Nanobody variants against a bacterial IS200-like transposase

The target was a bacterial transposase IS200-like domain-containing protein.

Target sequence: MVRFRRNLVPGGTYFFTVTLRDRRSRRLTEHIDLLRTSFREVRAAHPFDILAAVVLPEHLHIVLTLPENDADYSGRWKAIKGGFSRALVKSGVPLQKDRRGEYRFWRRRFWEHTIRDEADLETHVNYVHYNPVKHGWVTRVADWPYSSFHRYVRLGWANEEWAADPGEFKDQAFGEPDDP

Starting nanobody binder, numbered sequentially along the chain: EVQLVESGGGVVQPGRSLRLSCAASGFTLRVYVMHWVRQAPGKGLEWIGNIDDGGFIFYNPSLKSLVTISRDDSTNTLYLQMNSLRAEDTAIYYCARDESTIFYDYGGNFYLDSWGKGTLVTVSS

Modelled complex:
């Protein structure tokens, strides 16, 4: 059995894309404080480590590691999404309910990819940090404030002037409409 | 209610060691970036270091050889070990919580939203 750094054992490390129903929304970044709170509350109750993350106005990408004997990422996402939606309503943001009484805010399904090895991890971390440039919000990854990239620079794991090679992502899916 | 309570300060002779504690309540310490900051008499705030929510520790380079930050998740307590204390280490020592950790760390800015009342360390020969 090959052991990889950062607990890349089966069922341990995952990449997610999680998206709002309205792709023109800016709610995730407008209410970043409420989103941070929802993540912190769920992390305190149901531990997981965030290896990399980026938040765009209407979707997010995250690489996270669950504890060794815990595979329940679905329950965590339900809690995070629910916590954020309830906090928005409490703050005065009107959210509509569907016929079943559930808020029509998040897309129901999320994209998941299980990270298999260090090369796979590096590709997904690079994609996370590159994503705001991909979407045209900024021209430099360092200019996007809602990103784990700044932590990587502070740790000496990345150069502040780092730029992605878009060819690295050409033939792989990341849970976005322009996937191959 | 969010509370941070520092303890372990006092009068200590130069060259001695001291361990400060910061007991946190009302929140889970390990999911925040936590800082130690000090203020010497008549001076501004000086950042000592932090421990992030992934367990990585960063120090002020000028103090790195003198201090060790740790935390105990089971008691929700942050620690600062200080060695080889000098008169210039006389200060009020604070622990502080950072709100901007996961998705908003651009430019290395800190948002220290909760502070303890501090614990005084006096290094006197």
């Amino acid at each position: 059995m090959v052991r990889f750094r950062r607990n890349l054992v089966p069922g341990g490390t995952y990449f997610f894309t999680v998206t709002l129903r309205d792709r023109r929304s800016r709610r995730l970044t407008e209410h970043i404080d409420l989103l941070r709170t929802s993540f912190r509350e769920v992390r305190a109750a149901h531990p997981f480590d965030i290896l990399a993350a980026v938040v765009l106005p209407e979707h997010l990408h995250i690489v996270l590691t669950l504890p060794e004997n815990d595979a329940d990422y679905s329950g965590r996402w339900k809690a995070i999404k629910g916590g954020f939606s309830r906090a928005l309503v409490k703050s005065g943001v009107p959210l509509q309910k569907d016929r079943r009484g559930e808020y029509r805010f998040w897309r129901r399904r999320f994209w998941e990819h299980t990270i298999r090895d260090e090369a796979d991890l590096e590709t997904h971390v690079n994609y996370v940090h590159y994503n705001p440039v991909k979407h045209g919000w900024v021209t430099r990854v360092a200019d996007w404030p809602y990103s784990s990239f700044h932590r990587y620079v502070r740790l000496g794991w990345a150069n502040e002037e780092w730029a992605a090679d878009p060819g690295e992502f050409k033939d792989q899916a990341f849970g976005e409409p322009d996937d191959p | 209610e969010v509370q941070l309570v520092e303890s372990g300060g006092g009068v200590v002779q130069p060259g001695r060691s001291l361990r400060l504690s910061c007991a946190a309540s009302g929140f889970t310490l390990r999911v925040y970036v936590m800082h130690w900051v000090r203020q010497a008499p008549g001076k501004g705030l000086e950042w000592i270091g932090n421990i992030d929510d992934g367990g990585f520790i960063f120090y002020n380079p000028s103090l790195k050889s003198l201090v060790t930050i740790s935390r105990d998740d089971s008691t929700n307590t942050l620690y600062l070990q200080m060695n080889s204390l000098r008169a210039e280490d006389t200060a009020i020592y604070y622990c502080a919580r950072d709100e901007s950790t996961i998705f908003y760390d651009y430019g290395g800015n800190f948002y220290l939203d909760s502070w303890g009342k501090g614990t005084l360390v006096t290094v006197s020969s």

Nothing was tested at the bench, and all structures and effects on binding are a model's predictions.

F56M/F103M, in the binder's CDR2 and CDR3, was predicted to strongly disfavor binding relative to the starting design. Binder F56 had rested against target R151, L155 and W157. Binder F103 had sat among target I32, R36, F39, A53, V55 and Y146, with a backbone-to-backbone hydrogen bond to S147. The variant could not be placed reliably on the target. Methionine is hydrophobic but flexible, so a flat, rigid ring probably mattered at one or both sites.

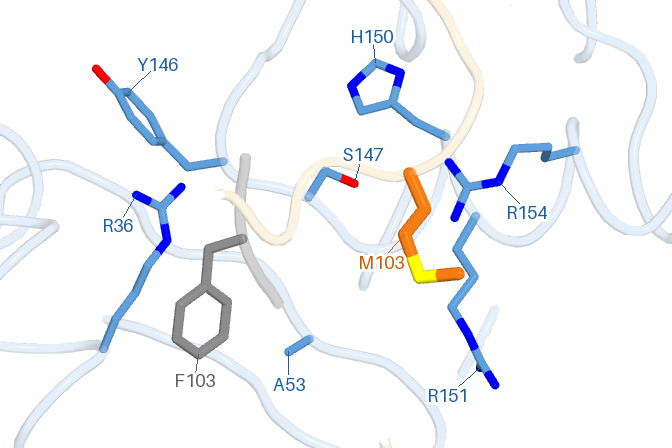
F103M laid onto the starting pose near target R36, A53, Y146 and S147, with the old side chain gray, the new one orange and target residues blue. The close-ups each come from a single predicted structure, whose polar contacts are dashed; the text counts only contacts that most of the models share.

Carrying V31S/Y106R, the binder was predicted to bind far less readily than the starting design. In CDR1, V31 had lain against target R40 and R43, and in CDR3, Y106 had lain against target D143 and P145. No dependable arrangement of the new complex emerged. Serine offers little nonpolar surface to arginine stems, and arginine lacks a ring to lay against proline, so either replacement could have been responsible.

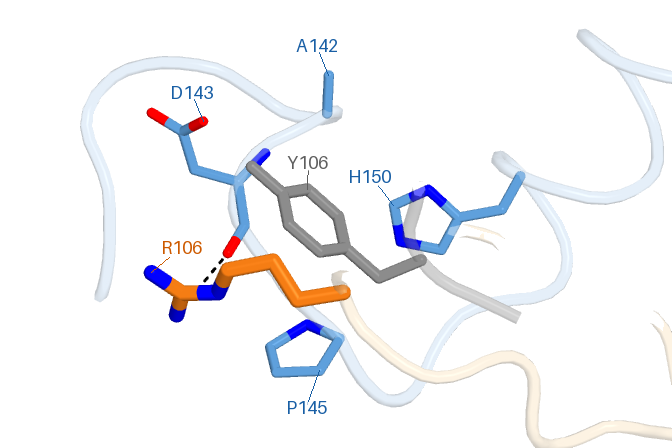
Y106R with target A142, D143, P145 and H150.

With V33G/F110Y, predicted binding went up, and this variant became the best design so far. Binder position 33 in CDR1 had no steady target contact before or after, while position 110 in CDR3 went from none to grazing target R154. Elsewhere, binder R30 and V31 gained contact with target P47 and A44, respectively, and binder S100 gained a backbone hydrogen bond to target R40. Binder T101 lost its hydrogen bond to that arginine, and binder F103 lost contact with target Y146. The benefit may have come from the loops settling differently, but neither replacement could be credited alone.

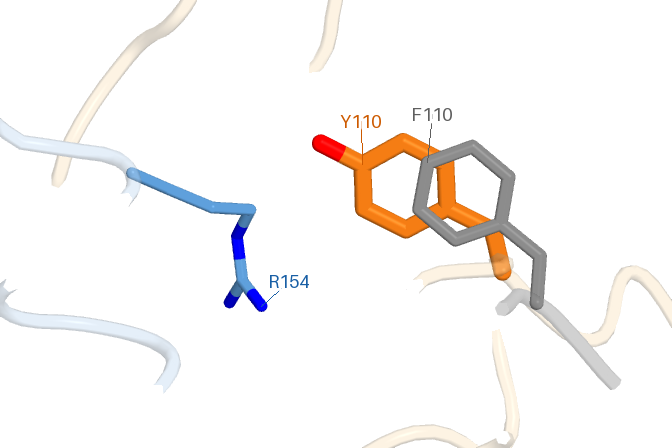
F110Y with target R154.

Once T101G was added in CDR3, the binder was expected to grip the target more tightly than the best design so far, and the replacement was kept. The threonine had leaned on target R36, whereas the glycine only brushed target R40. Binder D105 gained a salt bridge to target R36, although binder F103 lost its backbone hydrogen bond with target S147 and binder Y104 left target I32 and Y146. Removing a branched side chain may have let the loop sit more comfortably beside the target helix.

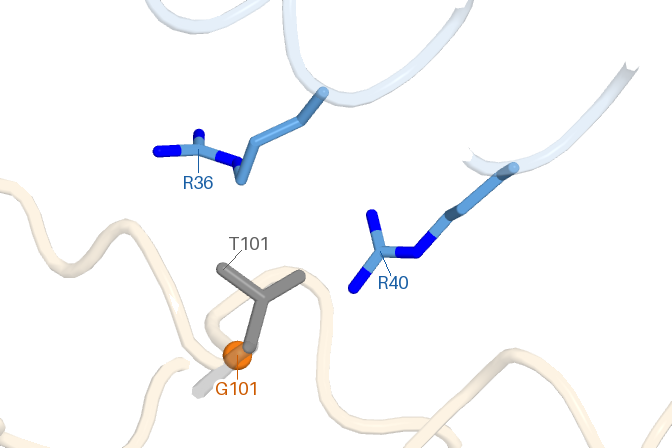
T101G with target R36 and R40.

Variant V31I/G107K showed a loss in predicted affinity against the best design so far and was dropped. Binder V31 had contacted target R40, R43 and A44 and made a backbone hydrogen bond to R40. Isoleucine kept only the packing against the arginines, and binder T28 also lost contact with target A44. At binder position 107, a faint contact moved from target P145 to H150. The extra bulk at position 31 may have nudged CDR1 off the helix, though the lysine could also have contributed.

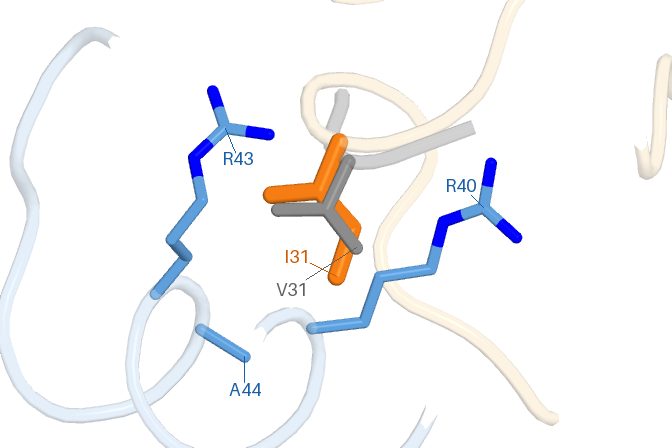
V31I with target R40, R43 and A44.

V31Y/Y110R was computed to disfavor binding heavily and was not kept. It replaced the binder's compact valine against target R40, R43 and A44, along with the tyrosine that skimmed target R154. The new complex was too uncertain for its contacts to be read. A large ring crowding the helix and a positive charge approaching R154 were both plausible causes.

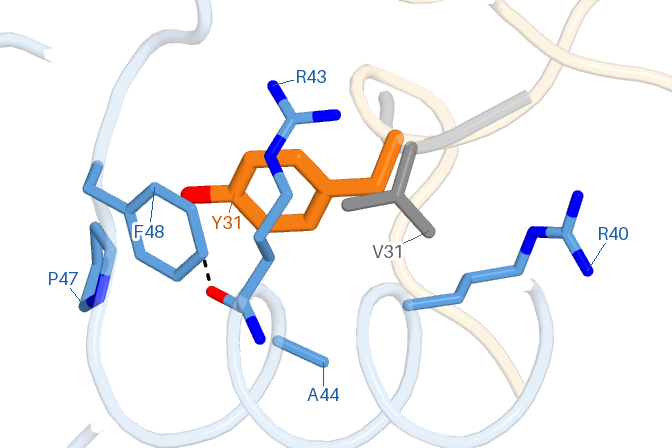
V31Y with target R40, R43, A44, P47 and F48.

With Y32E/Y106F, the modelled binder bound far less readily than the best design so far. Binder Y32 had rested against target R40, while binder Y106 had made only slight contact with target P145. The variant had no reliable placement. Phenylalanine preserves the ring and glutamate does not, which made Y32E the likelier cause on chemical grounds.

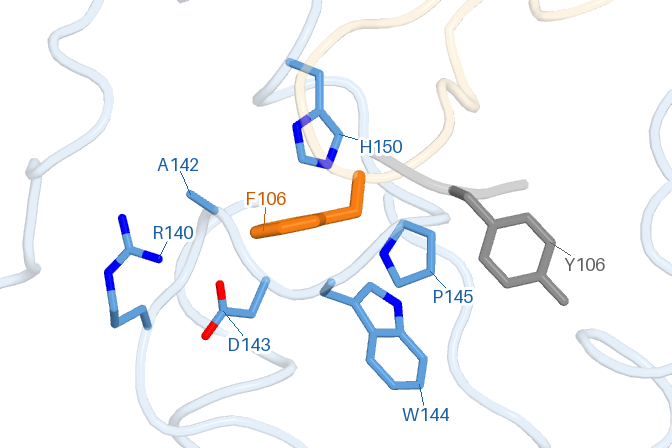
Y106F with target D143, W144, P145 and H150.

With Y32E alone, predicted binding fell steeply, and the best design so far stood. Again the model found no trustworthy complex, showing that this replacement could do the damage without Y106F. Glutamate might seem a natural partner for target R40, but the result suggested that the arginine was better served here by a broad aromatic face than by an opposite charge.

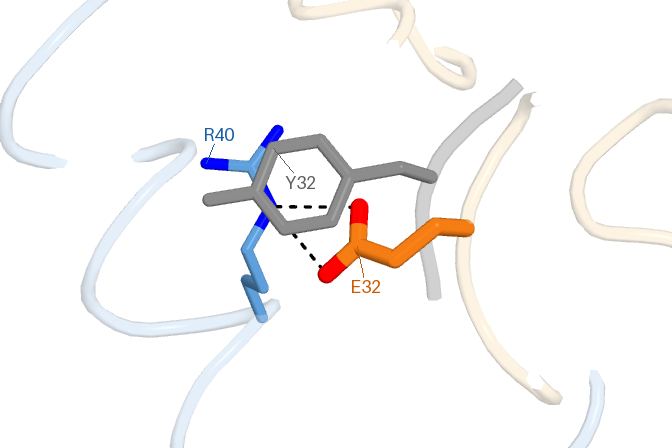
Y32E with target R40.

Once D53S/F56I was made in CDR2, the binder was predicted to grip far more loosely than the best design so far. Binder D53 had formed a salt bridge with target R151 and a backbone hydrogen bond to target R43, and binder F56 had covered target L155 and W157. The variant's position on the target was unresolved. Serine cannot supply the charge, and isoleucine is shaped differently from a ring, so either loss may have mattered.

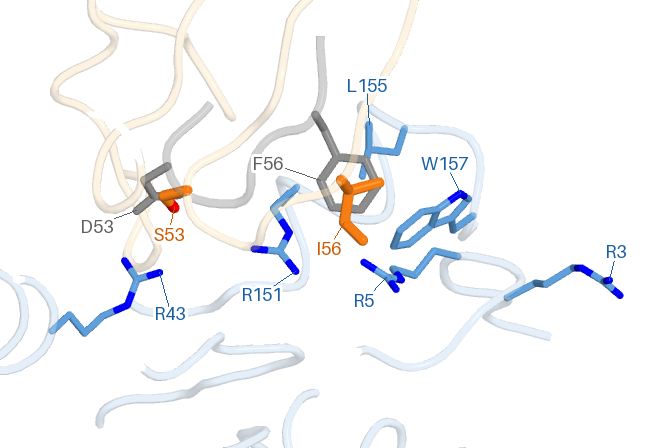
D53S and F56I with target R43, R151, L155 and W157.

Variant Y104V/G108W gave essentially no change in computed affinity and was not carried forward. Binder Y104 had lain against target H150 and R154, hydrogen bonding to the latter, whereas valine only grazed target R36 and P145. Binder G108 had brushed target R154, and tryptophan found no steady partner. The backbone hydrogen bond from binder S100 shifted from target R40 to R36, and binder D105 lost its salt bridge. This stretch of CDR3 appeared to tolerate considerable changes in size.

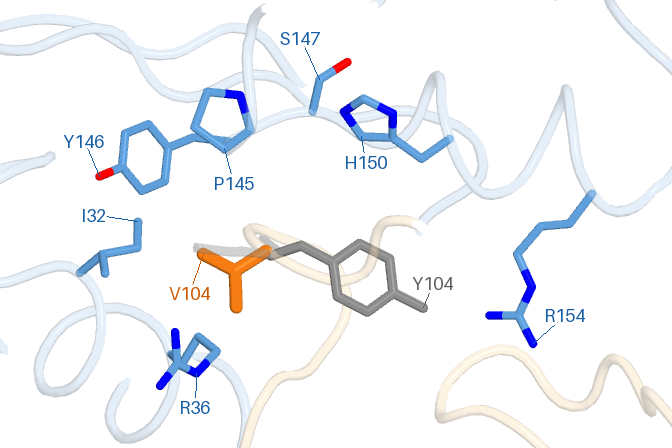
Y104V with target R36, P145, H150 and R154.

N109R, in the binder's CDR3, had a neutral influence on predicted binding and was not kept. Neither asparagine nor arginine made a lasting contact with the target, which probably explained the tolerance. Binder D105 exchanged its salt bridge with target R36 for packing against target H150, with no evident net cost.

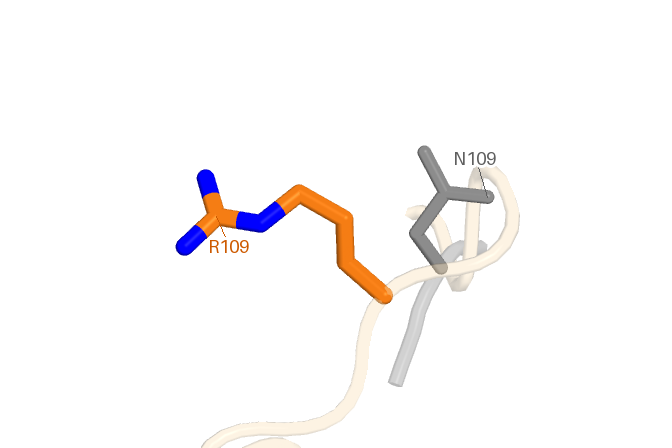
N109R, with no target residue near enough to draw.

Carrying G108S, the binder was expected to bind much as before, so glycine stayed. The glycine's light contact with target R154 disappeared, and serine made no steady one of its own. Binder N50 gained a hydrogen bond to target R154, binder Y104 met target R36, and binder D105 again traded its salt bridge for contact with target H150. The loop seemed to have several comparable arrangements.

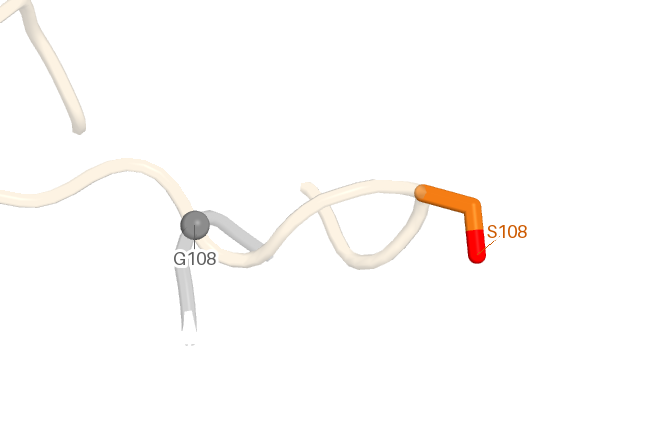
G108S, with the old binder laid onto the new pose and no target residue near enough to draw.

With D105N/G107R, predicted binding rose, and this variant became the best design so far. Binder position 105 gave up its salt bridge with target R36 for a slight contact with target P145. Binder position 107, which had grazed that proline, no longer had a steady partner. Binder Y110 gained a hydrogen bond to target R154. These contacts did not clearly explain the improvement or show which replacement produced it.

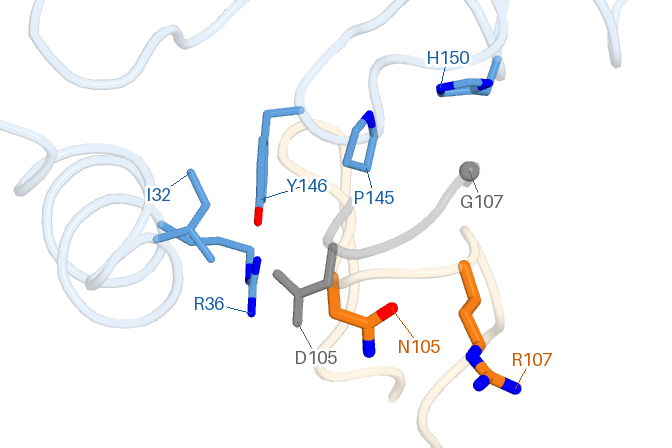
D105N and G107R with target R36, P145, Y146 and H150.

Once V31Y was made alone, the modelled grip was far looser than that of the best design so far. The tyrosine kept valine's backbone hydrogen bond to target R40 and its contacts with R43 and A44. It also added a hydrogen bond to the R43 backbone, though it stopped packing against R40. Its neighbors fared badly: binder T28 lost target A44, and binder R30 lost its hydrogen bonds to the backbone of target R43 and A44. The large ring apparently fitted only by displacing the adjoining part of CDR1.

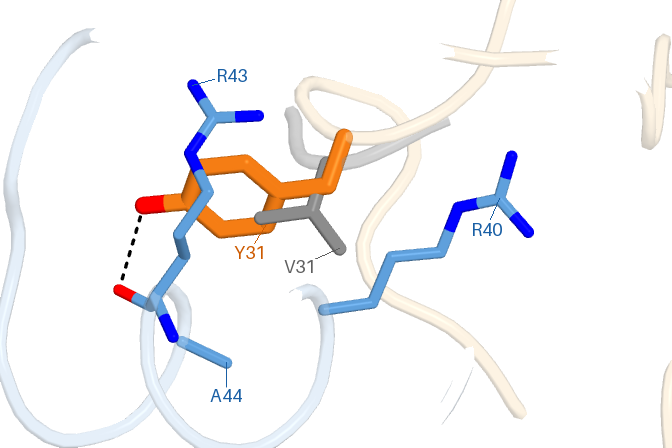
V31Y with target R40, R43 and A44.

Variant D53A/N105V showed a large loss in predicted affinity and was dropped. Binder A53 kept the backbone hydrogen bond to target R43 but lost the salt bridge with target R151. Binder V105 rested against target H150, where asparagine had only skimmed target P145. Binder E99 also lost its salt bridge and backbone hydrogen bond to target R36, and binder S100 its backbone hydrogen bond to target R40. The missing charge at position 53 was a plausible cause, consistent with D53S/F56I, although neither variant isolated it.

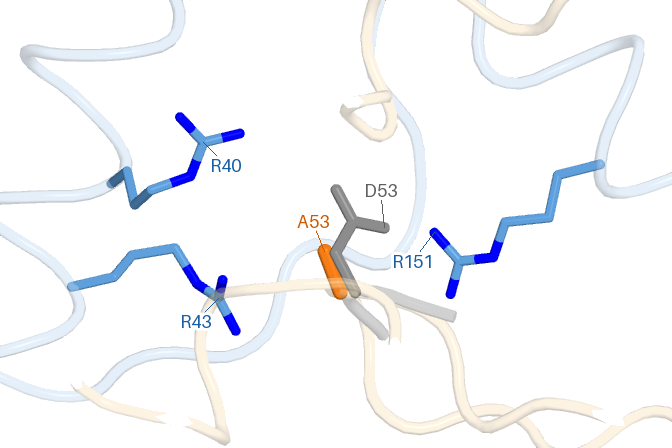
D53A with target R40, R43 and R151.

G54A/N105D was computed to be about neutral for binding and was not kept. Binder position 54 brushed target R151 as either glycine or alanine. The restored binder D105 lay against target P145 and H150 and made a backbone-to-backbone hydrogen bond with P145, a fuller contact than asparagine had made, while binder E99 lost its backbone hydrogen bond to target R36. Unless the replacements offset each other, asparagine at position 105 was not essential.

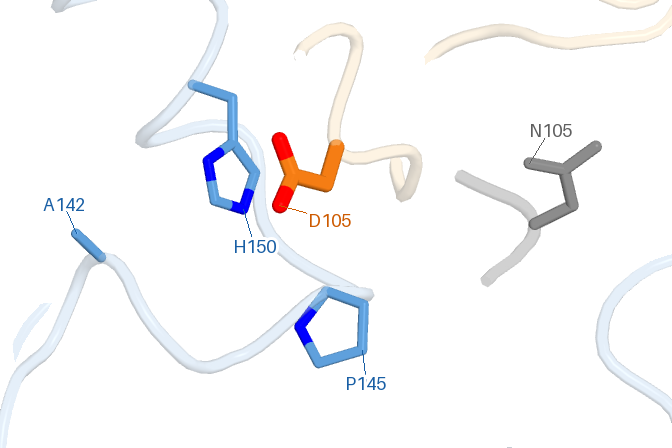
N105D with target A142, P145 and H150, the old binder laid onto the new pose.

Carrying V31E/Y110Q, the binder was predicted to bind far less readily than the best design so far. Binder V31 had fitted against target R40, R43 and A44, and binder Y110 had hydrogen bonded to target R154. No credible complex was obtained. Glutamate may have been a poor substitute for compact nonpolar packing despite the nearby arginines, and glutamine may have been too short to reach R154.

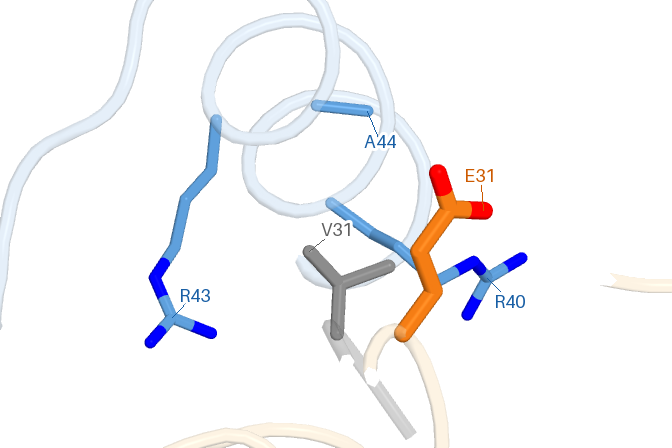
V31E with target R40, R43 and A44.

The best design overall carried V33G/T101G/D105N/G107R/F110Y. It was predicted to bind far better than the starting design, and its interface was modelled with confidence.

Final sequence: EVQLVESGGGVVQPGRSLRLSCAASGFTLRVYGMHWVRQAPGKGLEWIGNIDDGGFIFYNPSLKSLVTISRDDSTNTLYLQMNSLRAEDTAIYYCARDESGIFYNYRGNYYLDSWGKGTLVTVSS

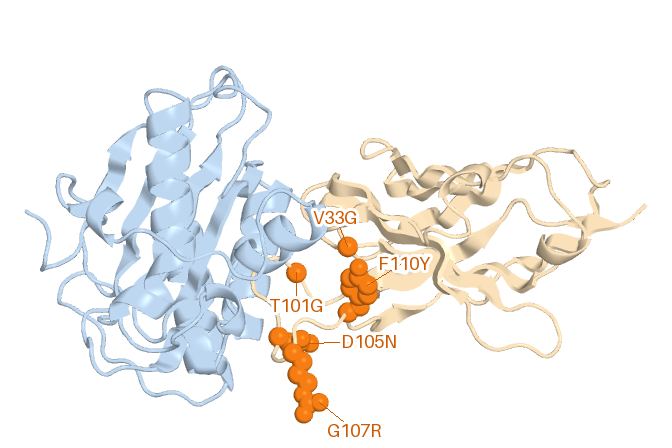
The final complex, with the target pale blue, the binder pale orange and side chains that differ from the start as orange spheres.

Against this target, the predictions favored hydrophobic anchors with acidic residues beside them. Binder F103 sat among target I32, R36, F39, A53 and V55, and binder I102 met target I50, S148 and R151. The binder's F56 and F58 rings covered the patch around target L155. Binder D52 and D53 paired with target R151, and binder E99 with target R36 and R40. Variants that replaced D53, F56 or F103 fared much worse, though always with a second replacement, while the case for the others rested on contacts alone.

In the binder's CDR1, the predictions favored a compact valine at 31 and an aromatic ring at 32, with T28 and R30 close against the target helix. They also favored glycine at 101 and, as pairs, G33 with Y110 and N105 with R107. Binder positions 104, 108 and 109 looked more forgiving. The clearest things to avoid were a bulky side chain at 31 and trading the ring at 32 for an acid, however inviting the target's arginines looked.